# A minibinder against a Bythopirellula Hpt domain protein

The target was an Hpt domain protein from Bythopirellula, possibly a single domain of it, and the starting design was a 73-residue minibinder. The structures and binding effects described here, however plausible, were computed and not measured.

Target sequence: MKSTYEASSVKQQHRTDMPDYDLNAALERLGGSRELLRDMIGFYLEDYTILLDRIEDAAEAGDPISLARSAHSLKGLASNFDATEVIEASDATTLAARKSVGLMPEKEIAALSHAASELAEHLQAELDDGEISE

Starting design: MKLTKEEQKSILDRAAKILKKYEDDPIVQAAVANILDSYADDFDPKHLREKADDYIIVLRNNELLQVKKIELQ

A model of the two together, with the target as the first chain:
């Protein structure tokens, strides 16, 4: 009896997408200064949690005006890196907040929080890897 | 919902530190202004005016968004 079996092929997920942020474009806008880019990344890493806390506070208070304002502010912070996922999630949250009639847009808020936190992880990794060293 | 006094101080102090580090380079001013513009509706103008002599303030619309080190002698 011949038993021929093939182990499940390891399915490599092709990550053909570009990063959802663009540090080369950001660097160009900053005059090529890697040190300045690191300082701007540091600013994001310090502040995005402030804005996420405000978003959660606005949702708990049922305050769609504050929610839209805070989401818009987070979009501005992320736009320095062309962080498309954060930008799109911020826009979706802002739009949903304007349509709110007593229900907070919990799915949109969760997506925004996730995207902003993932951006923070990626930016921290960029600092740690030394690609923006000096 | 406005930024707390401590949050505003932290943001402005870090912005001022960057501006000073690069000696008010216009590119740095633009980058910092973009960051502070993200908070523009969240700043409490009363806190900014009360601390104008102690802090660098970014004024973009003649009210909020000009960060420059305030020299206290």
């Amino acid at each position: 009896m011949k038993s021929t079996y093939e182990a499940s092929s390891v399915k490599q997920q092709h990550r053909t997408d570009m990063p959802d942020y663009d540090l080369n474009a950001a660097l160009e806008r900053l005059g090529g200064s890697r040190e300045l880019l690191r300082d701007m990344i540091g600013f994001y890493l310090e502040d995005y949690t402030i804005l996420l806390d405000r978003i959660e506070d606005a949702a708990e208070a049922g305050d769609p005006i504050s929610l839209a304002r805070s989401a818009h502010s987070l979009k501005g912070l992320a736009s320095n890196f062309d962080a498309t996922e954060v930008i799109e999630a911020s826009d979706a949250t802002t739009l949903a907040a304007r349509k709110s009639v007593g229900l907070m847009p919990e799915k949109e808020i969760a997506a925004l929080s996730h995207a902003a936190s993932e951006l923070a992880e990626h930016l921290q990794a960029e600092l740690d890897d030394g690609e923006i060293s000096e | 919902m406005k930024l707390t006094k401590e949050e505003q101080k932290s943001i402005l102090d870090r912005a001022a530190k960057i501006l000073k580090k690069y000696e008010d380079d216009p590119i740095v001013q633009a980058a910092v202004a973009n960051i502070l513009d993200s908070y523009a509706d969240d700043f409490d103008p009363k806190h900014l005016r009360e601390k104008a002599d102690d802090y660098i303030i970014v004024l973009r619309n003649n009210e909020l968004l000009q960060v420059k080190k305030i020299e206290l002698q």

The binder lay across a mostly helical face of the target. Ile11, Ala15, Ile18 and Ile35, from its first two helices, gathered around target Phe43, while its Arg14 and Lys21 formed salt bridges with target carboxylates. Binder Tyr22, Ile27 and Val28 covered the region of target Leu30 and Leu36, and the binder's N-terminus reached target Arg54.

Each variant was built on, and compared with, the best design so far, called the reference. All mutations were in the binder.

## Helices 1 and 2

The first variant was Leu3Arg/Ile18Ala/Ile27Gly/Ser38Thr. Leu3 had rested on target Arg54, Ile18 on Asp39, Met40 and Phe43, and Ile27 on Leu30, while Ser38 made a backbone hydrogen bond with target Ser73. The variant was predicted to bind far less tightly than the reference and could not be placed reliably on the target. Shrinking two isoleucines probably removed useful nonpolar surface, though no single mutation could be blamed.

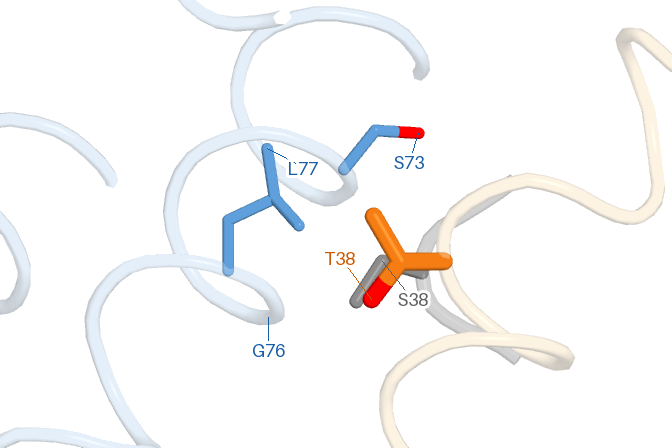
Ser38Thr near target Ser73, Gly76 and Leu77, with the old side chain in gray, the new one in orange and target residues in blue. Each close-up shows one of several predicted models, with close polar atoms joined by dashes; some don't hold up in repeat predictions, and the text doesn't count them.

Val28Ala shortened a helix 2 side chain that leaned on target Leu36. With it applied, contact with the target was expected to strengthen, and it became the reference. Ala28 still touched Leu36, while binder Leu3 left target Arg54. The contacts did not explain the gain, but alanine suits a helix better than β-branched valine and may have fitted more easily.

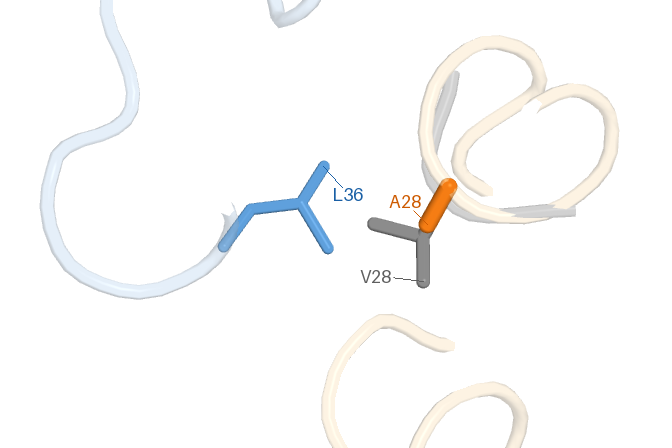
Val28Ala beside target Leu36.

In Ala15Trp/Ser38Arg, the old alanine had only grazed target Phe43, and the serine had kept its backbone hydrogen bond with Ser73. Carrying both mutations, the binder was predicted to bind far worse. Trp15 met Phe43 and Arg38 lay against target Gly76, but the Ser73 bond disappeared, and binder Ile35 traded Phe43 for Asn80. The large side chains may have crowded a close-fitting surface.

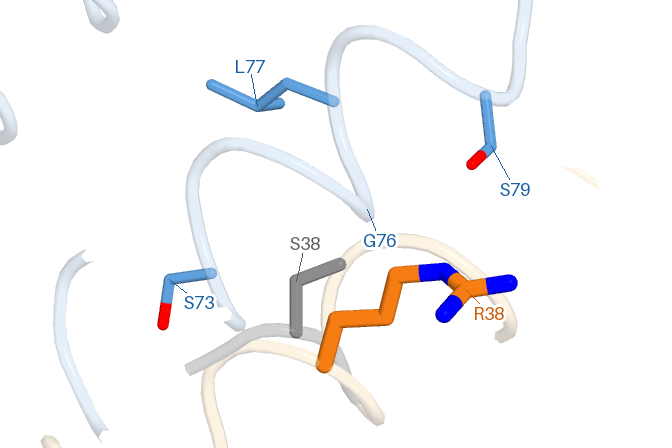
Ser38Arg with target Ser73, Gly76, Leu77 and Ser79.

Ile18Val/Lys21Glu/Ile27Glu changed the isoleucine over target Asp39, Met40 and Phe43, the lysine bridging Glu35 and Asp39, and the isoleucine on Leu30. This variant was expected to bind much less tightly. Val18 fell short of Phe43, and Glu27 lay along target Arg29, Leu30 and Gly31. Glu21 put a negative charge beside its predecessor's acidic partners, so repulsion was a likely contributor.

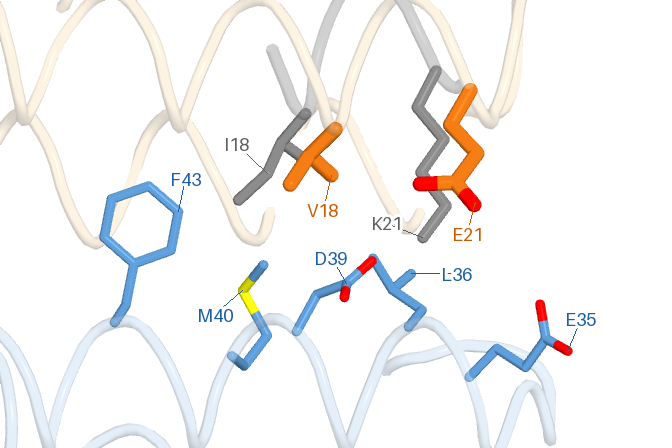
Ile18Val and Lys21Glu facing target Glu35, Leu36, Asp39, Met40 and Phe43.

## The loops and the charged patches

Asp41Gly/Asp42Leu/Glu63Ile removed three acidic side chains. Asp41 had brushed target Arg69, Asp42 had formed a salt bridge with it, and Glu63 had no lasting target contact. With these applied, predicted binding strengthened, and the variant became the reference. Gly41 only skimmed Arg69, Leu42 rested against it, and Ile63 stayed off the interface. The salt bridge was evidently dispensable. A more accommodating loop, or less negative charge against an acidic target, might have helped.

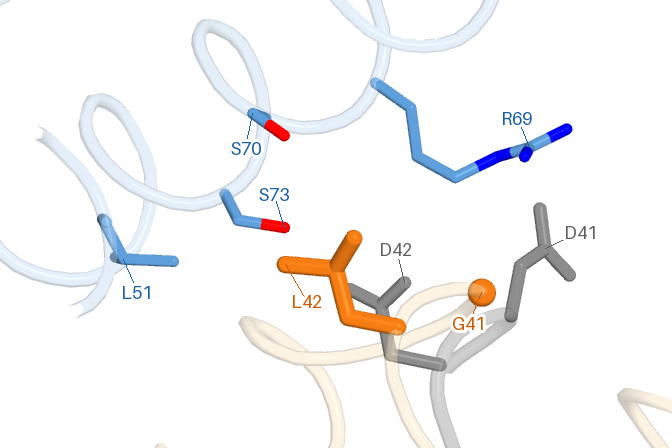
Asp42Leu and Asp41Gly near target Leu51, Arg69, Ser70 and Ser73.

Tyr22Leu replaced a loop residue that lay against target Glu35, Leu36 and Asp39, hydrogen bonding to Asp39 and to the backbone of the other two. Carrying it, the binder was predicted to bind far worse. Leu22 kept only Leu36, while binder Ile18 lost target Met40 and Leu42 lost Arg69. A purely nonpolar side chain probably suited this acidic edge poorly.

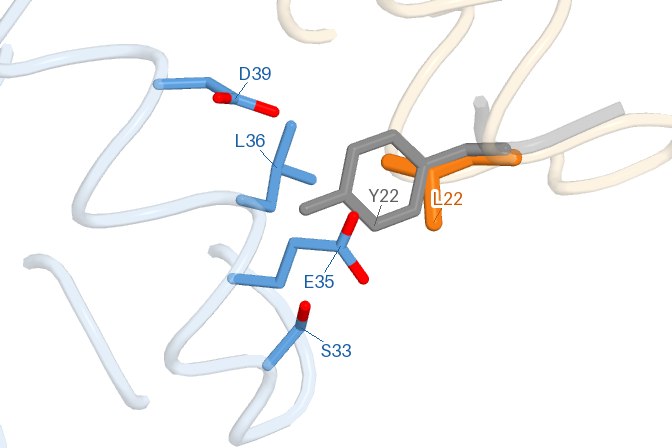
Tyr22Leu with target Ser33, Glu35, Leu36 and Asp39.

Glu7Arg reversed the charge of a residue that touched target Ile50 and paired with Arg54. The variant was expected to bind about as well as the reference, which was kept. Arg7 stayed on Ile50 and paired with target Glu46 and Asp47 instead, and binder Met1 and Lys2 gained backbone hydrogen bonds with Arg54. Binder Ile18 lost Met40, and Tyr39 lost Leu51. With both charges in reach, position 7 seemed able to use either.

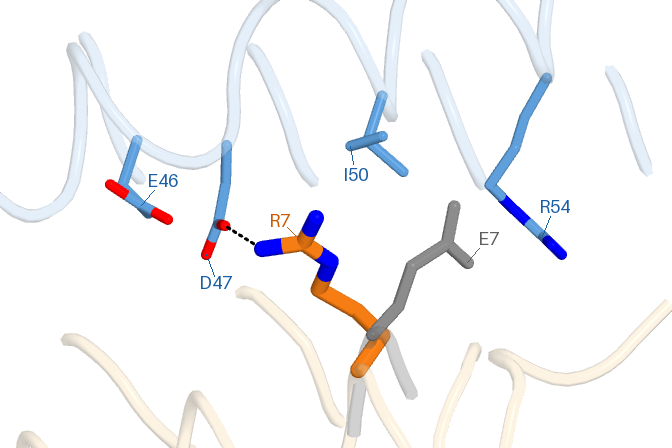
Glu7Arg among target Glu46, Asp47, Ile50 and Arg54.

Glu7Asp/Tyr39Arg/Leu42Phe altered the same glutamate, the leucine on target Arg69, and a tyrosine that hydrogen bonded to target Asp47 while touching Leu51 and Leu77. With these applied, computed binding weakened sharply. Asp7 kept Ile50 but lost the Arg54 bridge, and Phe42 touched Arg69 and Ser70. Arg39 paired with Asp47 and kept Leu51 but lost Leu77, suggesting that a salt bridge might not replace the ring in this partly nonpolar site.

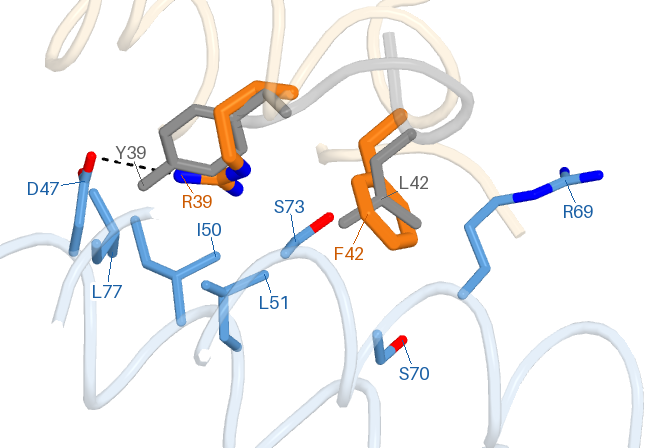
Tyr39Arg and Leu42Phe with target Asp47, Ile50, Leu51, Arg69, Ser70, Ser73 and Leu77.

Lys21Tyr/Ile27Thr/Tyr39Lys/Leu42Tyr changed residues spread across the interface. Lys21 had bridged target Glu35 and Asp39, Ile27 had touched Leu30, Tyr39 had met Asp47, Leu51 and Leu77, and Leu42 had rested on Arg69. Carrying all four, the binder was predicted to bind far worse, and no dependable placement emerged. Giving up the lysine's salt bridges and the ring at 39 together was a plausible cause.

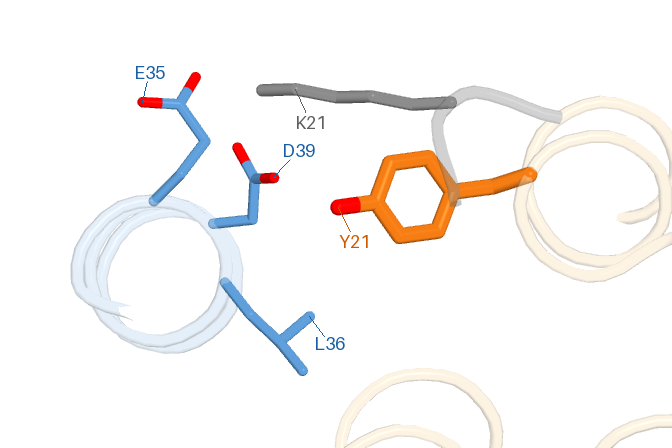
Lys21Tyr near target Glu35, Leu36 and Asp39, with the variant laid onto the earlier design's pose.

## The Phe43 patch and the N-terminus

In Ile35Leu/Ile56Ser, Ile35 had sat against target Met40 and Phe43, whereas Ile56 had no regular target contact. The variant was predicted to bind more tightly and became the reference. Leu35 touched Phe43, and Ser56 remained away from the target. No added contact accounted for the gain. Leucine's shape or helical preference may have helped, but so may the distant serine.

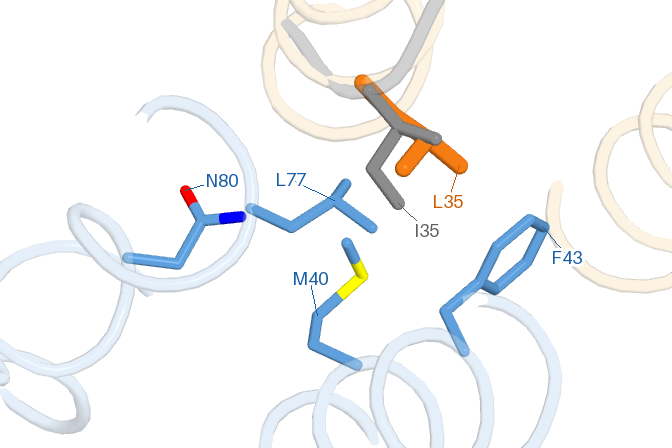
Ile35Leu with target Met40, Phe43, Leu77 and Asn80.

Next came Met1Gln/Arg14Lys/Leu35Met/Ala40Ile. Met1 had touched target Asp57 and made a backbone hydrogen bond with Ser66. Arg14 had lain over target Phe43 and Glu46 and paired with Asp47, Leu35 had touched Phe43, and Ala40 had no steady partner. With these applied, contact was expected to weaken. Gln1 kept only the Ser66 bond, Lys14 added a bridge to Glu46, Met35 reached Met40 as well as Phe43, and Ile40 stayed clear. These contacts gave no obvious reason for the decline.

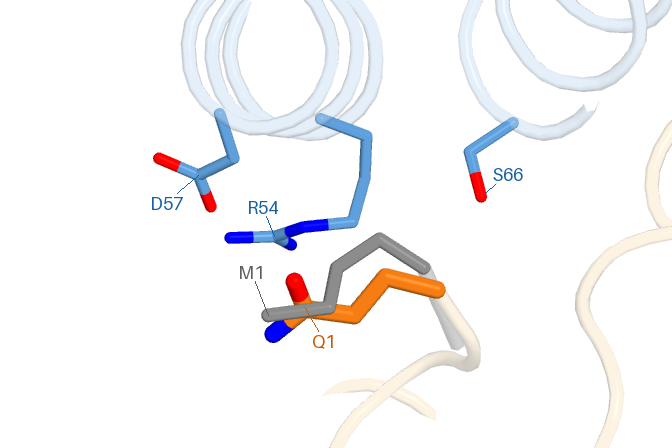
Met1Gln near target Arg54, Asp57 and Ser66.

Lys2Leu/Tyr22His/Ala40Lys/Gln66Leu replaced a lysine close to the like-charged target Arg69, the tyrosine bonded to Glu35, Leu36 and Asp39, and two residues without steady target contact. Carrying them, the binder was predicted to bind better, and it became the reference. Leu2 made a backbone hydrogen bond with target Arg54, His22 touched Glu35 and Leu36 without the tyrosine's hydrogen bonds, and Lys40 and Leu66 stayed off the interface. Binder Tyr39 traded target Leu51 for Phe43. Relief of repulsion at position 2 may have contributed, though it was not isolated.

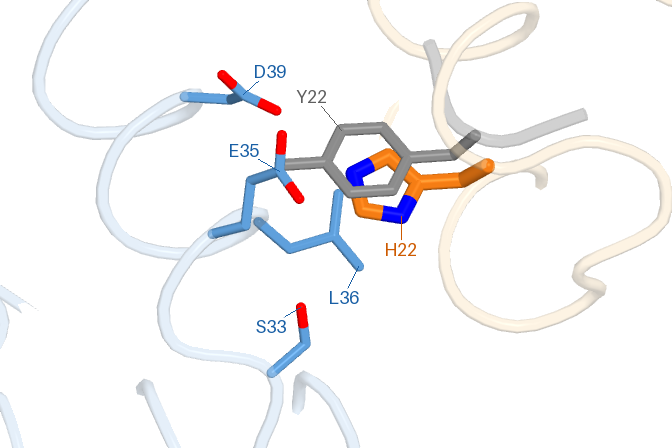
Tyr22His with target Ser33, Glu35, Leu36 and Asp39.

In Leu2Tyr/Arg14Lys/Leu35Met, Leu2 had held that Arg54 bond, Arg14 had met target Phe43, Glu46 and Asp47, and Leu35 now touched both Met40 and Phe43. The variant was expected to bind less tightly. Tyr2 lost contact, Lys14 again added a Glu46 bridge, and Met35 extended to target Leu77 and Asn80. Arg14Lys and Leu35Met had now appeared together in two predicted declines despite adding contacts. Arginine's flat guanidinium or leucine's firmer shape may have fitted better, but the effects could not be separated.

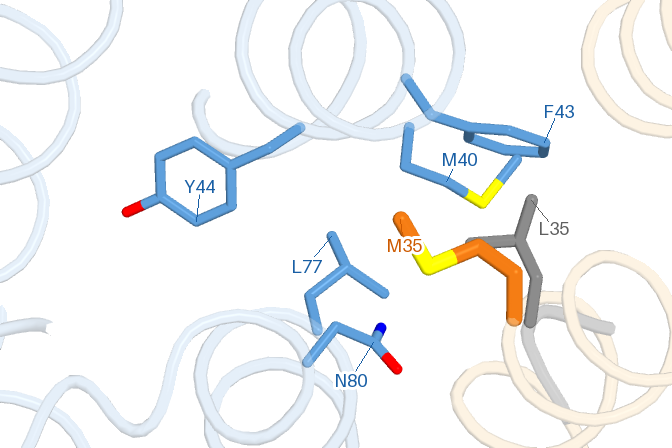
Leu35Met with target Met40, Phe43, Tyr44, Leu77 and Asn80.

## The rim of the interface

Gly41Asn added a side chain where glycine had hardly reached target Arg69. With it applied, predicted binding persisted essentially unchanged, and the reference stood. Asn41 rested on Arg69, while binder Leu2 lost its bond with target Arg54. This loop position appeared tolerant, perhaps because both residues readily form turns.

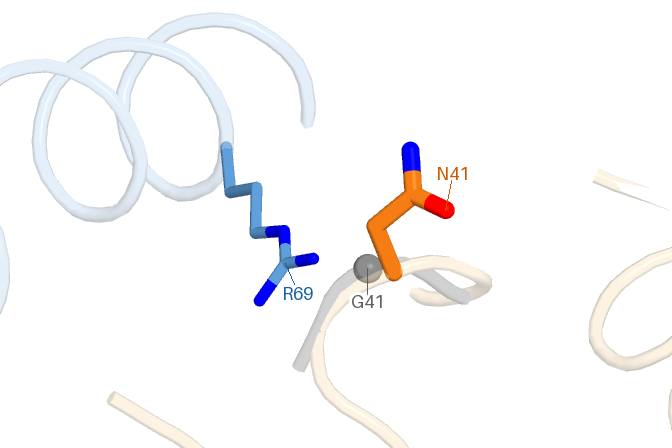
Gly41Asn beside target Arg69.

Arg14Pro/Lys21Arg/His22Phe changed the arginine at target Phe43, Glu46 and Asp47, the lysine bridging Glu35 and Asp39, and the histidine on Glu35 and Leu36. Carrying these, the binder was predicted to bind far worse. Arg21 and Phe22 kept their predecessors' partners, but Pro14 retained only Phe43. Binder Ile18 also left Phe43, and Tyr39 lost its hydrogen bond to target Asp47. Proline probably distorted helix 1 besides removing a salt bridge, although nonpolar Phe22 may have shared the blame.

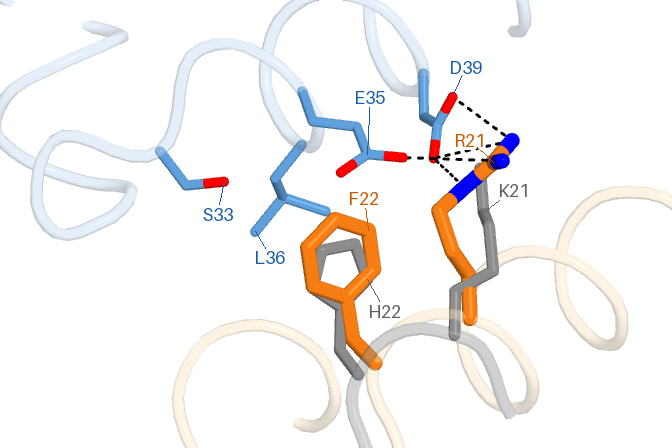
His22Phe and Lys21Arg with target Ser33, Glu35, Leu36 and Asp39.

In Met1Glu/Glu7Gln/His22Ser, Met1 had contacted target Asp57 and Ser66, Glu7 had met Ile50 and Arg54, and His22 had touched Glu35 and Leu36. The variant was expected to bind about as well as the reference and did not replace it. Glu1 made backbone hydrogen bonds with Arg54 and Ser66, Gln7 only grazed Ile50, and Ser22 had no steady contact. Unless gains elsewhere compensated, position 22 did not need a ring, and the earlier leucine's nonpolar character may have mattered more than the lost bonds.

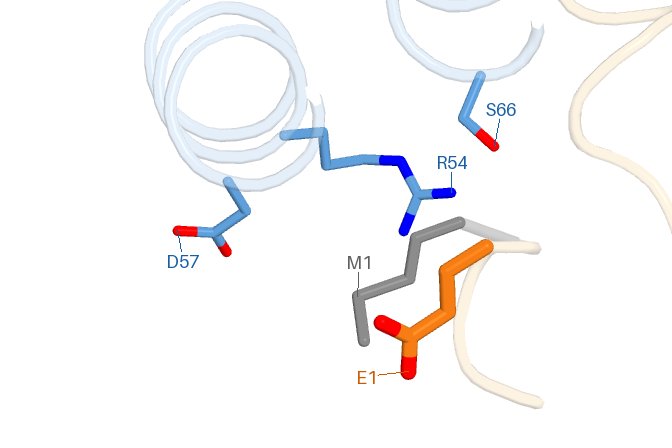
Met1Glu near target Arg54, Asp57 and Ser66.

Asn34Ser shortened a helix 2 residue that hydrogen bonded to target Asn80. With it applied, computed binding stayed about the same, and the reference was retained. Ser34 made no lasting contact, while binder His22 gained a hydrogen bond to target Asp39. The Asn80 bond was probably either minor or offset by the new one.

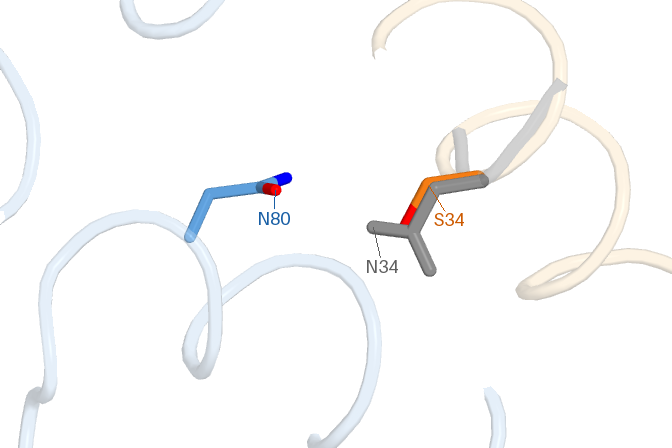
Asn34Ser beside target Asn80.

## What the predictions favor

The best design was the reference established by Lys2Leu/Tyr22His/Ala40Lys/Gln66Leu, which also carried Val28Ala, Asp41Gly/Asp42Leu/Glu63Ile and Ile35Leu/Ile56Ser. It was predicted to bind far better than the start, with a confidently modelled interface.

Final design: MLLTKEEQKSILDRAAKILKKHEDDPIAQAAVANLLDSYKGLFDPKHLREKADDYSIVLRNNILLLVKKIELQ

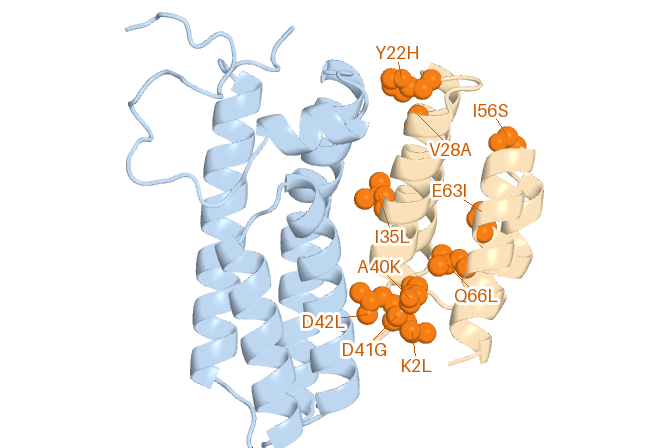
The final complex, with the target in pale blue, the binder in pale orange and side chains that differ from the start as orange spheres.

The predictions favored a snug nonpolar center around target Phe43 and Met40, supplied by binder Ile11, Ile18, Ala31 and Leu35. Binder Tyr39 joined it, offering its ring to Phe43 and Leu77 and its hydroxyl to Asp47. Ile27 covered target Leu30, and alanine at 28, against Leu36, was the only improvement isolated to one mutation.

Around that center, the models favored positive side chains facing the target's acids, with Arg14 at Asp47 and Lys21 at Glu35 and Asp39. Position 22 accepted tyrosine, histidine or serine, whereas leucine fared badly, as did the variant containing phenylalanine. Binder positions 1, 7, 34 and 41 appeared permissive.

The predictions argued against bulk at 15 and 38, smaller residues at 18, proline at 14, loss of the positive charge at 21, and a basic residue replacing the ring at 39, although all these warnings came from combined mutations. Extra contacts alone did not reliably improve predicted binding, and fit and matching charge seemed to count for more.